# Mutating a minibinder against a Streptomyces Dabb family protein

The target is a Dabb family protein from Streptomyces.

Target sequence: MIQHIVLLKLRPPYSPDEPPLQELERDTNRLQDAIPAIKEMRFGRNVTQRADAHDYALVALFSDEDALASYLDHPAHREVSARWAAVSDRAVADLYEAQSPHEEE

Starting binder: MSEEEQARIVAEARALRDFAKRRVPLSPHMQKLLDWADRALENGEEISAFMLAYFRSAIARRIKNNPEARAEFERLFG

Modelled complex:
């Protein structure tokens, strides 16, 4: 399992409270309906007011590196990613997550 | 982006900024947008089509309760 983590920081003067950003947020959340490779996804606004906090976080789970690559190359992801790149700076981390076949929940 | 497309975007951004200074009530975010517009236009910074649409939308939202401003906005940018 691979956990894909993205942090997004909006560049000035963009605001999360303006409709164009709200539309981009909705389209980002809809990726899990469009892309079969996504096992789980959470996307949301930062809720704290810390000096170096980012504005959004995305956490998504993939079966393996091939599933992650399929997601990154998917047309729906490319479209959404290009829109985020136009308005924000991003940081990415990918983590191996242990499978727990003995803990079926 | 072509120089001609950038020139069209810059011309509209300038017109939007001048309109906003006359018609849009000041708020913290509108002040940030106007400060951005002044800096970008003075420094010749590239303005994306997305940023132009964002700026236009922010202005349009803030004049929705002013029929005269809405009419002028539609005539100039509609």
């Amino acid at each position: 399992m691979i956990q894909h983590i993205v942090l997004l920081k909006l560049r000035p003067p963009y605001s999360p409270d303006e409709p164009p950003l709200q539309e981009l947020e909705r389209d980002t959340n809809r990726l899990q309906d469009a892309i079969p490779a996504i096992k789980e996804m959470r996307f949301g606004r930062n809720v704290t007011q810390r000096a170096d906090a980012h504005d959004y976080a995305l956490v998504a789970l993939f079966s393996d590196e091939d599933a992650l690559a399929s997601y990154l190359d998917h047309p729906a992801h490319r479209e959404v990613s290009a829109r985020w790149a136009a308005v924000s700076d991003r940081a990415v981390a990918d983590l191996y997550e242990a499978q727990s076949p003995h803990e079926e929940e | 982006m072509s120089e001609e497309e950038q020139a069209r975007i810059v011309a509209e951004a300038r017109a939007l900024r001048d309109f906003a200074k006359r018609r849009v009530p000041l708020s913290p975010h509108m002040q940030k947008l106007l400060d951005w517009a002044d800096r970008a236009l003075e420094n010749g910074e590239e303005i994306s089509a997305f940023m132009l649409a964002y700026f236009r939308s922010a202005i349009a939202r803030r004049i929705k309760n002013n029929p005269e401003a809405r009419a002028e906005f539609e005539r100039l940018f509609g």

All structures and binding outcomes described here are predicted by computation, and none is measured.

## Design 1: L26Q and L33F

Binder L26 sits in a loop with no lasting target contact, and L33 in helix 2 rests on target P13. The design ranks better, and both mutations carry forward. F33 reaches target Y14 as well as P13, while Q26 stays off the target. The ring's reach may help, but neither mutation can be credited alone.

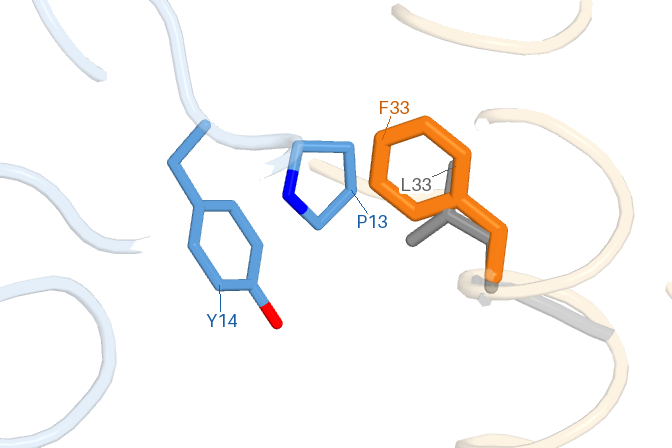
L33F beside target P13 and Y14, with the old binder laid onto the new pose, the old side chain gray, the new one orange and target residues blue. Here and below, any dashes link polar atoms that lie close in one sampled model; the text follows the consensus of the predictions, so the two can differ.

## Design 2: K32L and S57L

Binder K32 in helix 2 touches target P13, while S57 in helix 3 hydrogen-bonds to target E18 and lies against P20. This pair ranks far worse. With no reliable pose, the cause is uncertain, though leucine may be too bulky and greasy beside the charged E18.

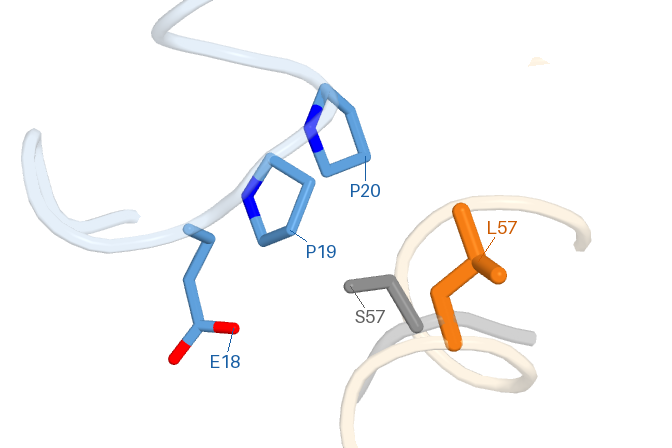
S57L with target E18, P19 and P20.

## Design 3: H29W and S57N

Binder H29 in helix 2 leans on target P13, and S57 meets target E18 and P20. The ranking is about level, so neither mutation is kept. W29 only grazes E18, and N57 holds P20 without the hydrogen bond to E18, suggesting that this bond is dispensable.

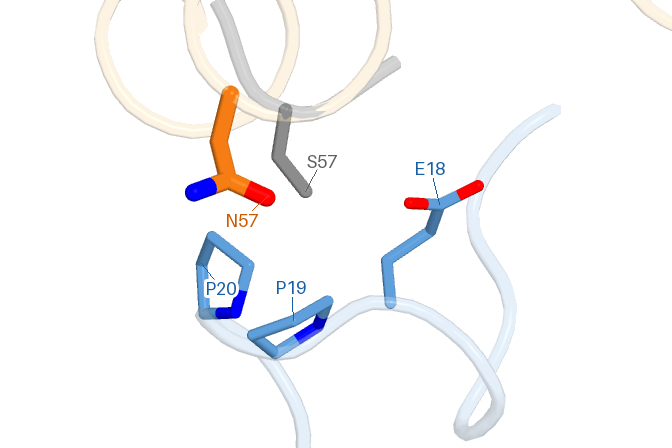
S57N with target E18, P19 and P20.

## Design 4: K32R and M51Y

Binder K32 contacts target P13, and M51 in helix 3 lies against target Y14 and A86. The design ranks far worse and has no dependable pose. Arginine preserves the charge, so crowding by the rigid tyrosine seems the likelier cause, although it is not tested alone.

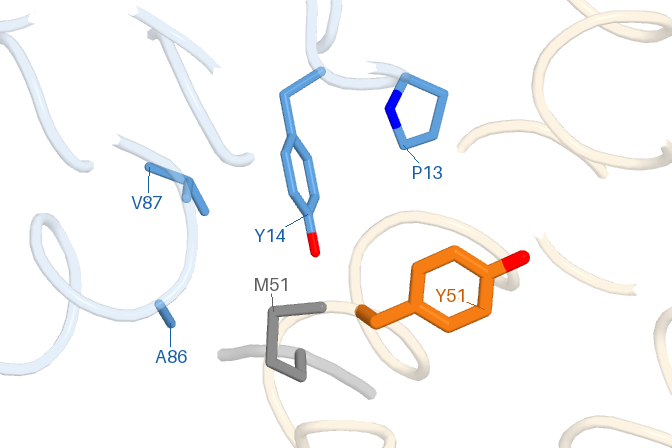
M51Y with target P13, Y14, A86 and V87.

## Design 5: K32E and Y54K

Binder K32 rests on target P13. In helix 3, Y54 lies against target Y14 and E18 and hydrogen-bonds to the S15 backbone. The result ranks far worse than the best design so far, and the binder cannot be placed with confidence. Losing the tyrosine's ring and hydroxyl is a plausible cause, but the charge reversal at 32 may contribute.

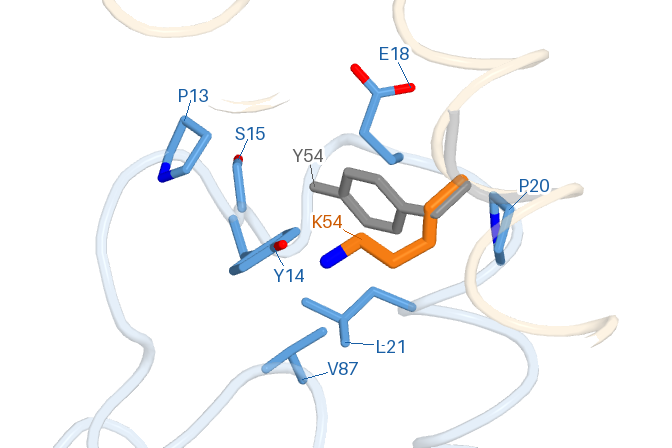
Y54K, laid onto the earlier design's pose, with target P13, Y14, S15, E18, P20, L21 and V87.

## Design 6: R61V

Binder R61 in helix 3 forms a salt bridge with target E18 and a hydrogen bond to the D17 backbone. Valine ranks worse. It makes no steady target contact, and binder S57 also loses its bond to E18. This acidic target loop appears to favor a long, positively charged partner.

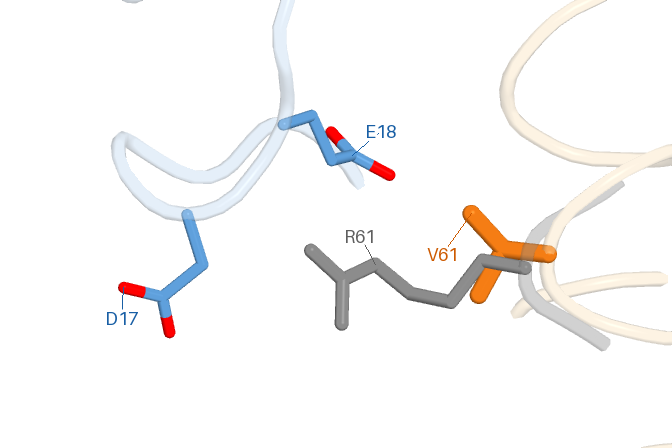
R61V with target D17 and E18.

## Design 7: F50M and Y54I

Binder F50 in helix 3 nestles against target P20, R83 and V87, while Y54 engages target Y14, S15 and E18. Together the mutations rank worse. M50 touches P20, L21, L24 and R83 but not V87, and I54 touches Y14, E18 and P20 without bonding to S15. Hydrophobic contact alone probably cannot replace the rings and the hydroxyl.

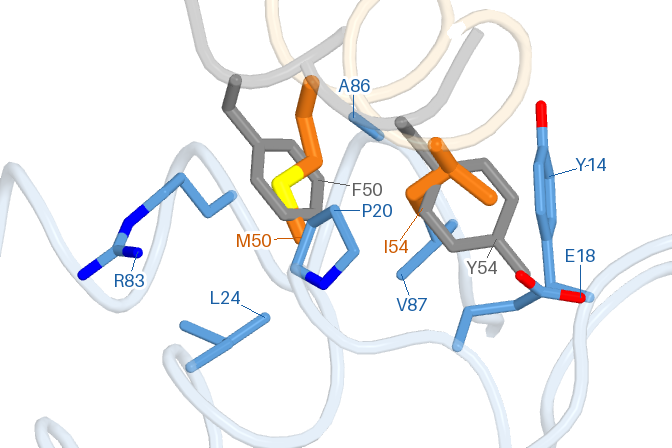
F50M and Y54I with target Y14, E18, P20, L24, R83, A86 and V87.

## Design 8: K32Q

Binder K32 lies against target P13. Glutamine ranks about the same, and lysine stays. Q32 touches target P12 as well as P13, so the positive charge seems unnecessary beside these prolines.

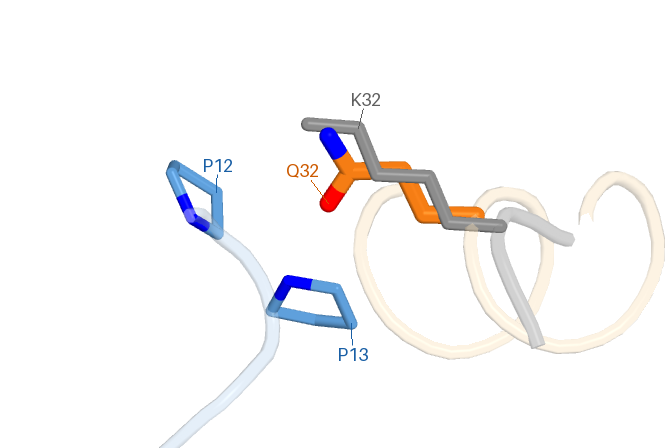
K32Q with target P12 and P13.

## Design 9: A53N and A58Y

In binder helix 3, A53 just brushes target P20, and A58 grazes target E18. The ranking hardly moves, and both alanines stay. N53 remains marginal, while Y58 settles against E18. Contacts are both gained and lost elsewhere, and the changes may cancel.

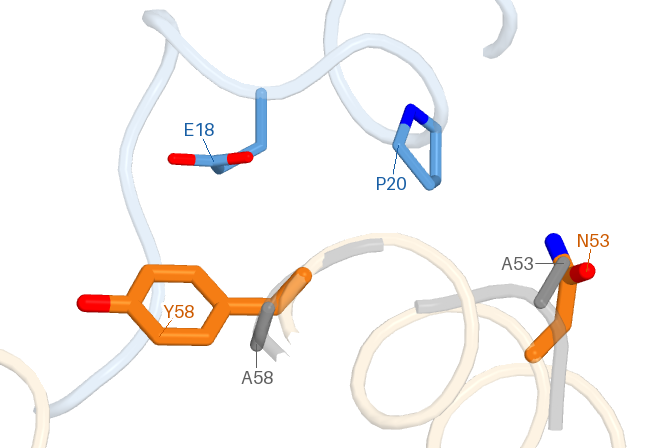
A58Y and A53N with target E18 and P20.

## Design 10: Y54W and S57Y

Binder Y54 hydrogen-bonds to the target S15 backbone, and S57, a helical turn away, contacts target E18 and P20. The enlarged pair ranks far worse. No trustworthy pose emerges, perhaps because two bigger rings cannot fit against the same stretch of target.

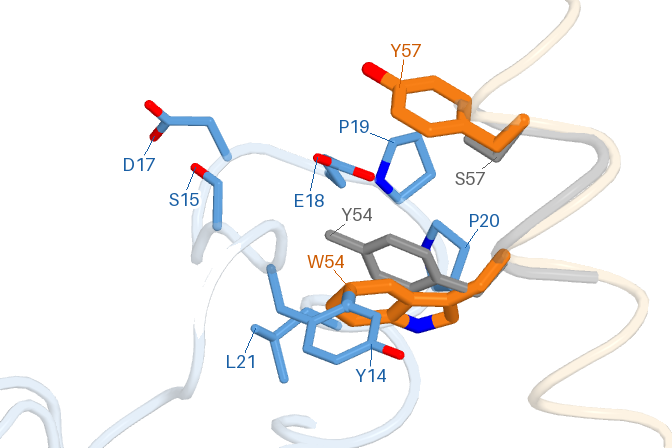
Y54W and S57Y with target Y14, S15, D17, E18, P19, P20 and L21.

## Design 11: A58F and R62K

Binder A58 and R62, both in helix 3, only skim target E18 in the best design so far. This design ranks worse. F58 rests on E18, and K62 has no lasting target contact. Since design 9 tolerates a ring at 58, losing arginine's reach may be the cause, though phenylalanine could also suit the acid less well than tyrosine.

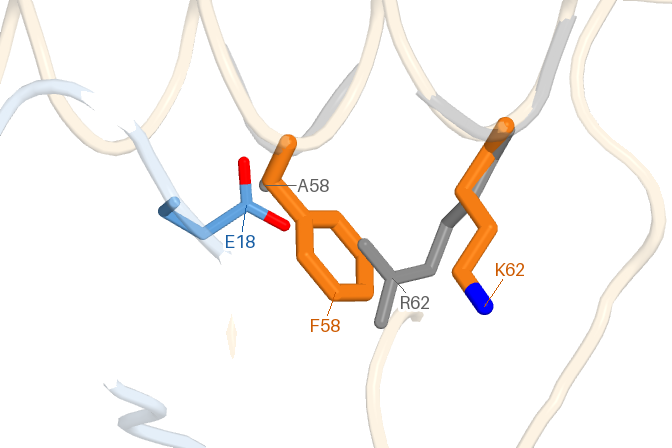
A58F and R62K with target E18.

## Design 12: A53N and Y54H

Binder A53 grazes target P20, while Y54 covers target Y14 and E18 and bonds to the S15 backbone. A worse ranking follows. N53 stays peripheral, and H54 touches Y14, E18, P20 and L21 but lacks the backbone bond. A53N is tolerated in design 9, which points toward histidine being too short to stand in for tyrosine.

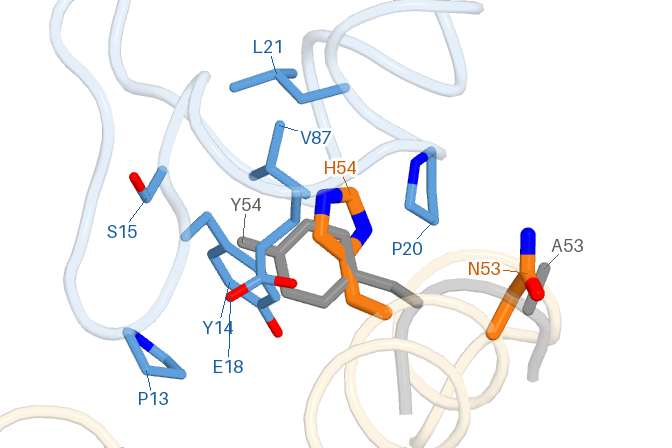
Y54H and A53N with target P13, Y14, S15, E18, P20, L21 and V87.

## Design 13: H29W and F33V

Binder H29 and F33 both touch target P13, and F33 also meets Y14. The design ranks roughly even and is not kept. W29 moves to target S15 and E18, V33 keeps P13, and binder W36 joins it there. Helix 2 seems able to cover this proline in several ways, without needing a ring at 33.

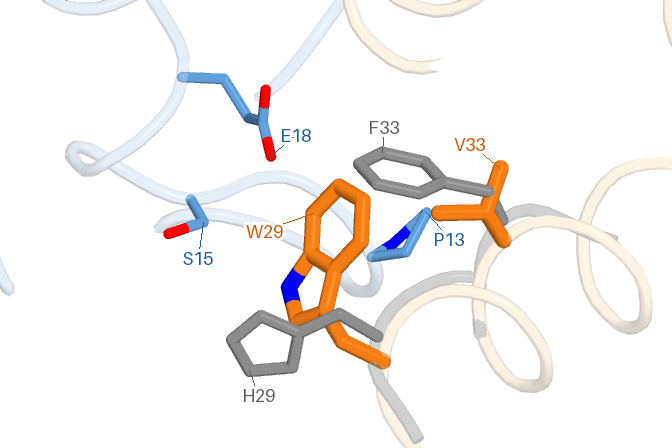
H29W and F33V with target P13, S15 and E18, the old binder laid onto the new pose.

## Design 14: F50Y and R61A

Binder F50 sits against target P20, R83 and V87, and R61 holds target D17 and E18. The combination ranks worse. Y50 keeps its neighbors and adds target L24 and a hydrogen bond to the P20 backbone, while A61 loses touch with the target. As in design 6, the missing arginine could explain the drop, leaving the effect of Y50 unresolved.

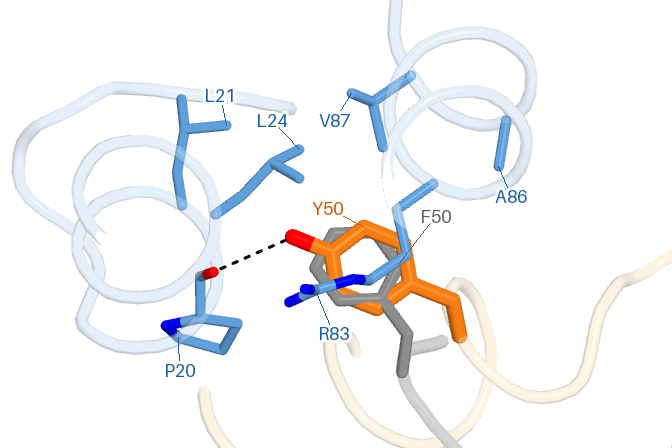
F50Y with target P20, L21, L24, R83, A86 and V87.

## Design 15: M51E

Binder M51 rests against target Y14 and A86. Glutamate ranks better, making this the best design so far. E51 preserves those contacts and adds a hydrogen bond to Y14. Elsewhere, binder H29 bonds to target E18 and F50 reaches L21. The gain likely comes from pairing a carboxylate with the tyrosine hydroxyl while keeping a slim, flexible side chain.

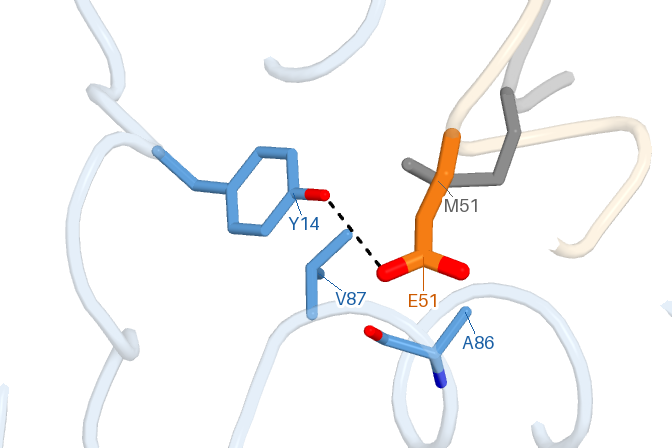
M51E with target Y14, A86 and V87.

## Design 16: F33W and A53E

Binder F33 now touches only target P13, and A53 brushes target P20. These mutations rank worse. W33 extends to target Y14, binder E51 no longer lies snugly against that residue, and E53 makes no steady contact. Tryptophan may crowd E51, or the added negative charge may be unwelcome near the acidic target loop.

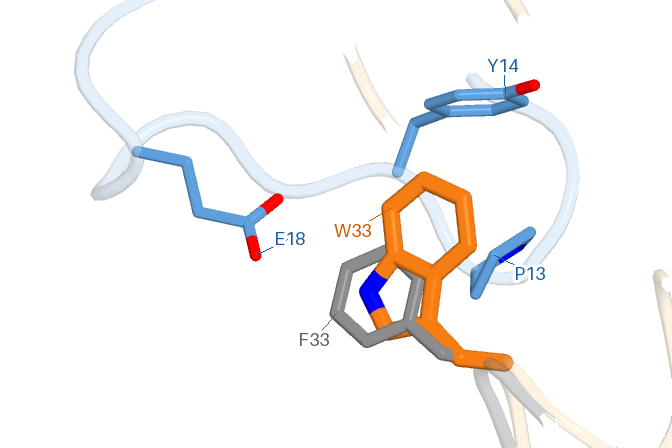
F33W with target P13, Y14 and E18.

## Design 17: F33A and S48A

Binder F33 lies on target P13, and S48, in a loop, skims target A86. The design ranks better, and both mutations are kept. The alanines make only glancing contact with those same residues, but binder Y54 gains a hydrogen bond to the P13 backbone. Less bulk might let the target loop settle closer. However, that bond also appears in design 13 without a gain, so the contacts do not fully explain the result.

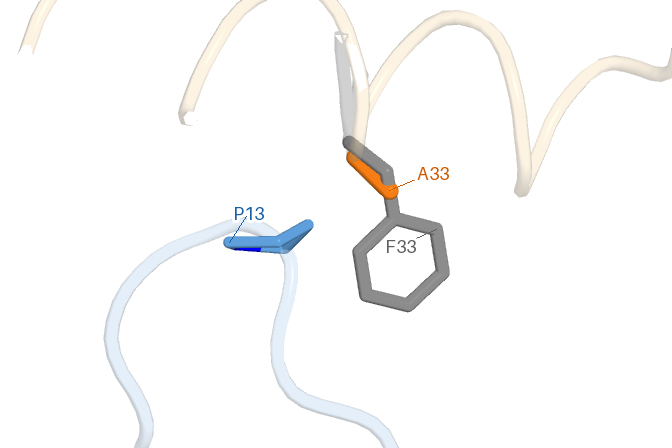
F33A with target P13.

## The resulting binder

Design 17 is the best overall. It carries L26Q, L33A, S48A and M51E, ranks far better than the start and has a confidently predicted interface.

Final binder: MSEEEQARIVAEARALRDFAKRRVPQSPHMQKALDWADRALENGEEIAAFELAYFRSAIARRIKNNPEARAEFERLFG

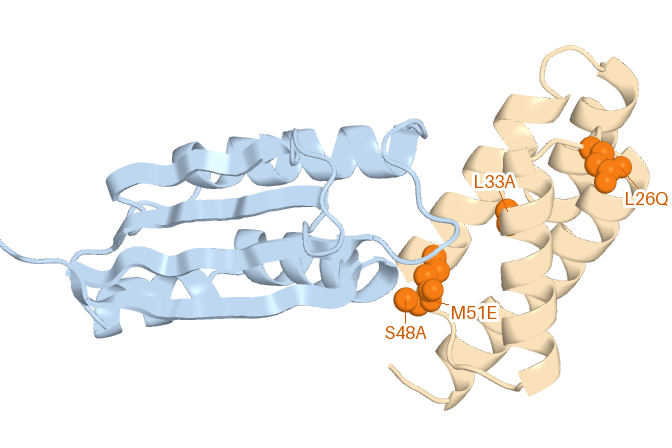
The whole final complex, with the target pale blue, the binder pale orange and side chains that differ from the start as orange spheres.

## What this target wants from a binder

The predictions favor an interface carried by binder helix 3. F50 supplies a ring for the largely hydrophobic target patch of P20, L21, L24, R83, A86 and V87. Binder Y54 combines a ring against target Y14, E18, P20 and L21 with hydrogen bonds to the P13 and S15 backbone. Glutamate at binder position 51, bonded to target Y14, is the only mutation that improves the ranking when made alone. Binder R61 and R62 form salt bridges with target E18, with the clearer evidence for R61, and a small polar residue at 57 fits against target P20.

Binder helix 2 is more permissive. H29 and W36 cover target P13, position 32 accepts glutamine, and 33 can be as small as alanine.

The predictions argue against replacing binder Y54 or shortening R61. They also disfavor a large ring at 51, bulky residues at 57, and the pairs F33W with A53E and A58F with R62K. Apart from R61, these cautions rest on paired mutations, so the share of each remains an inference.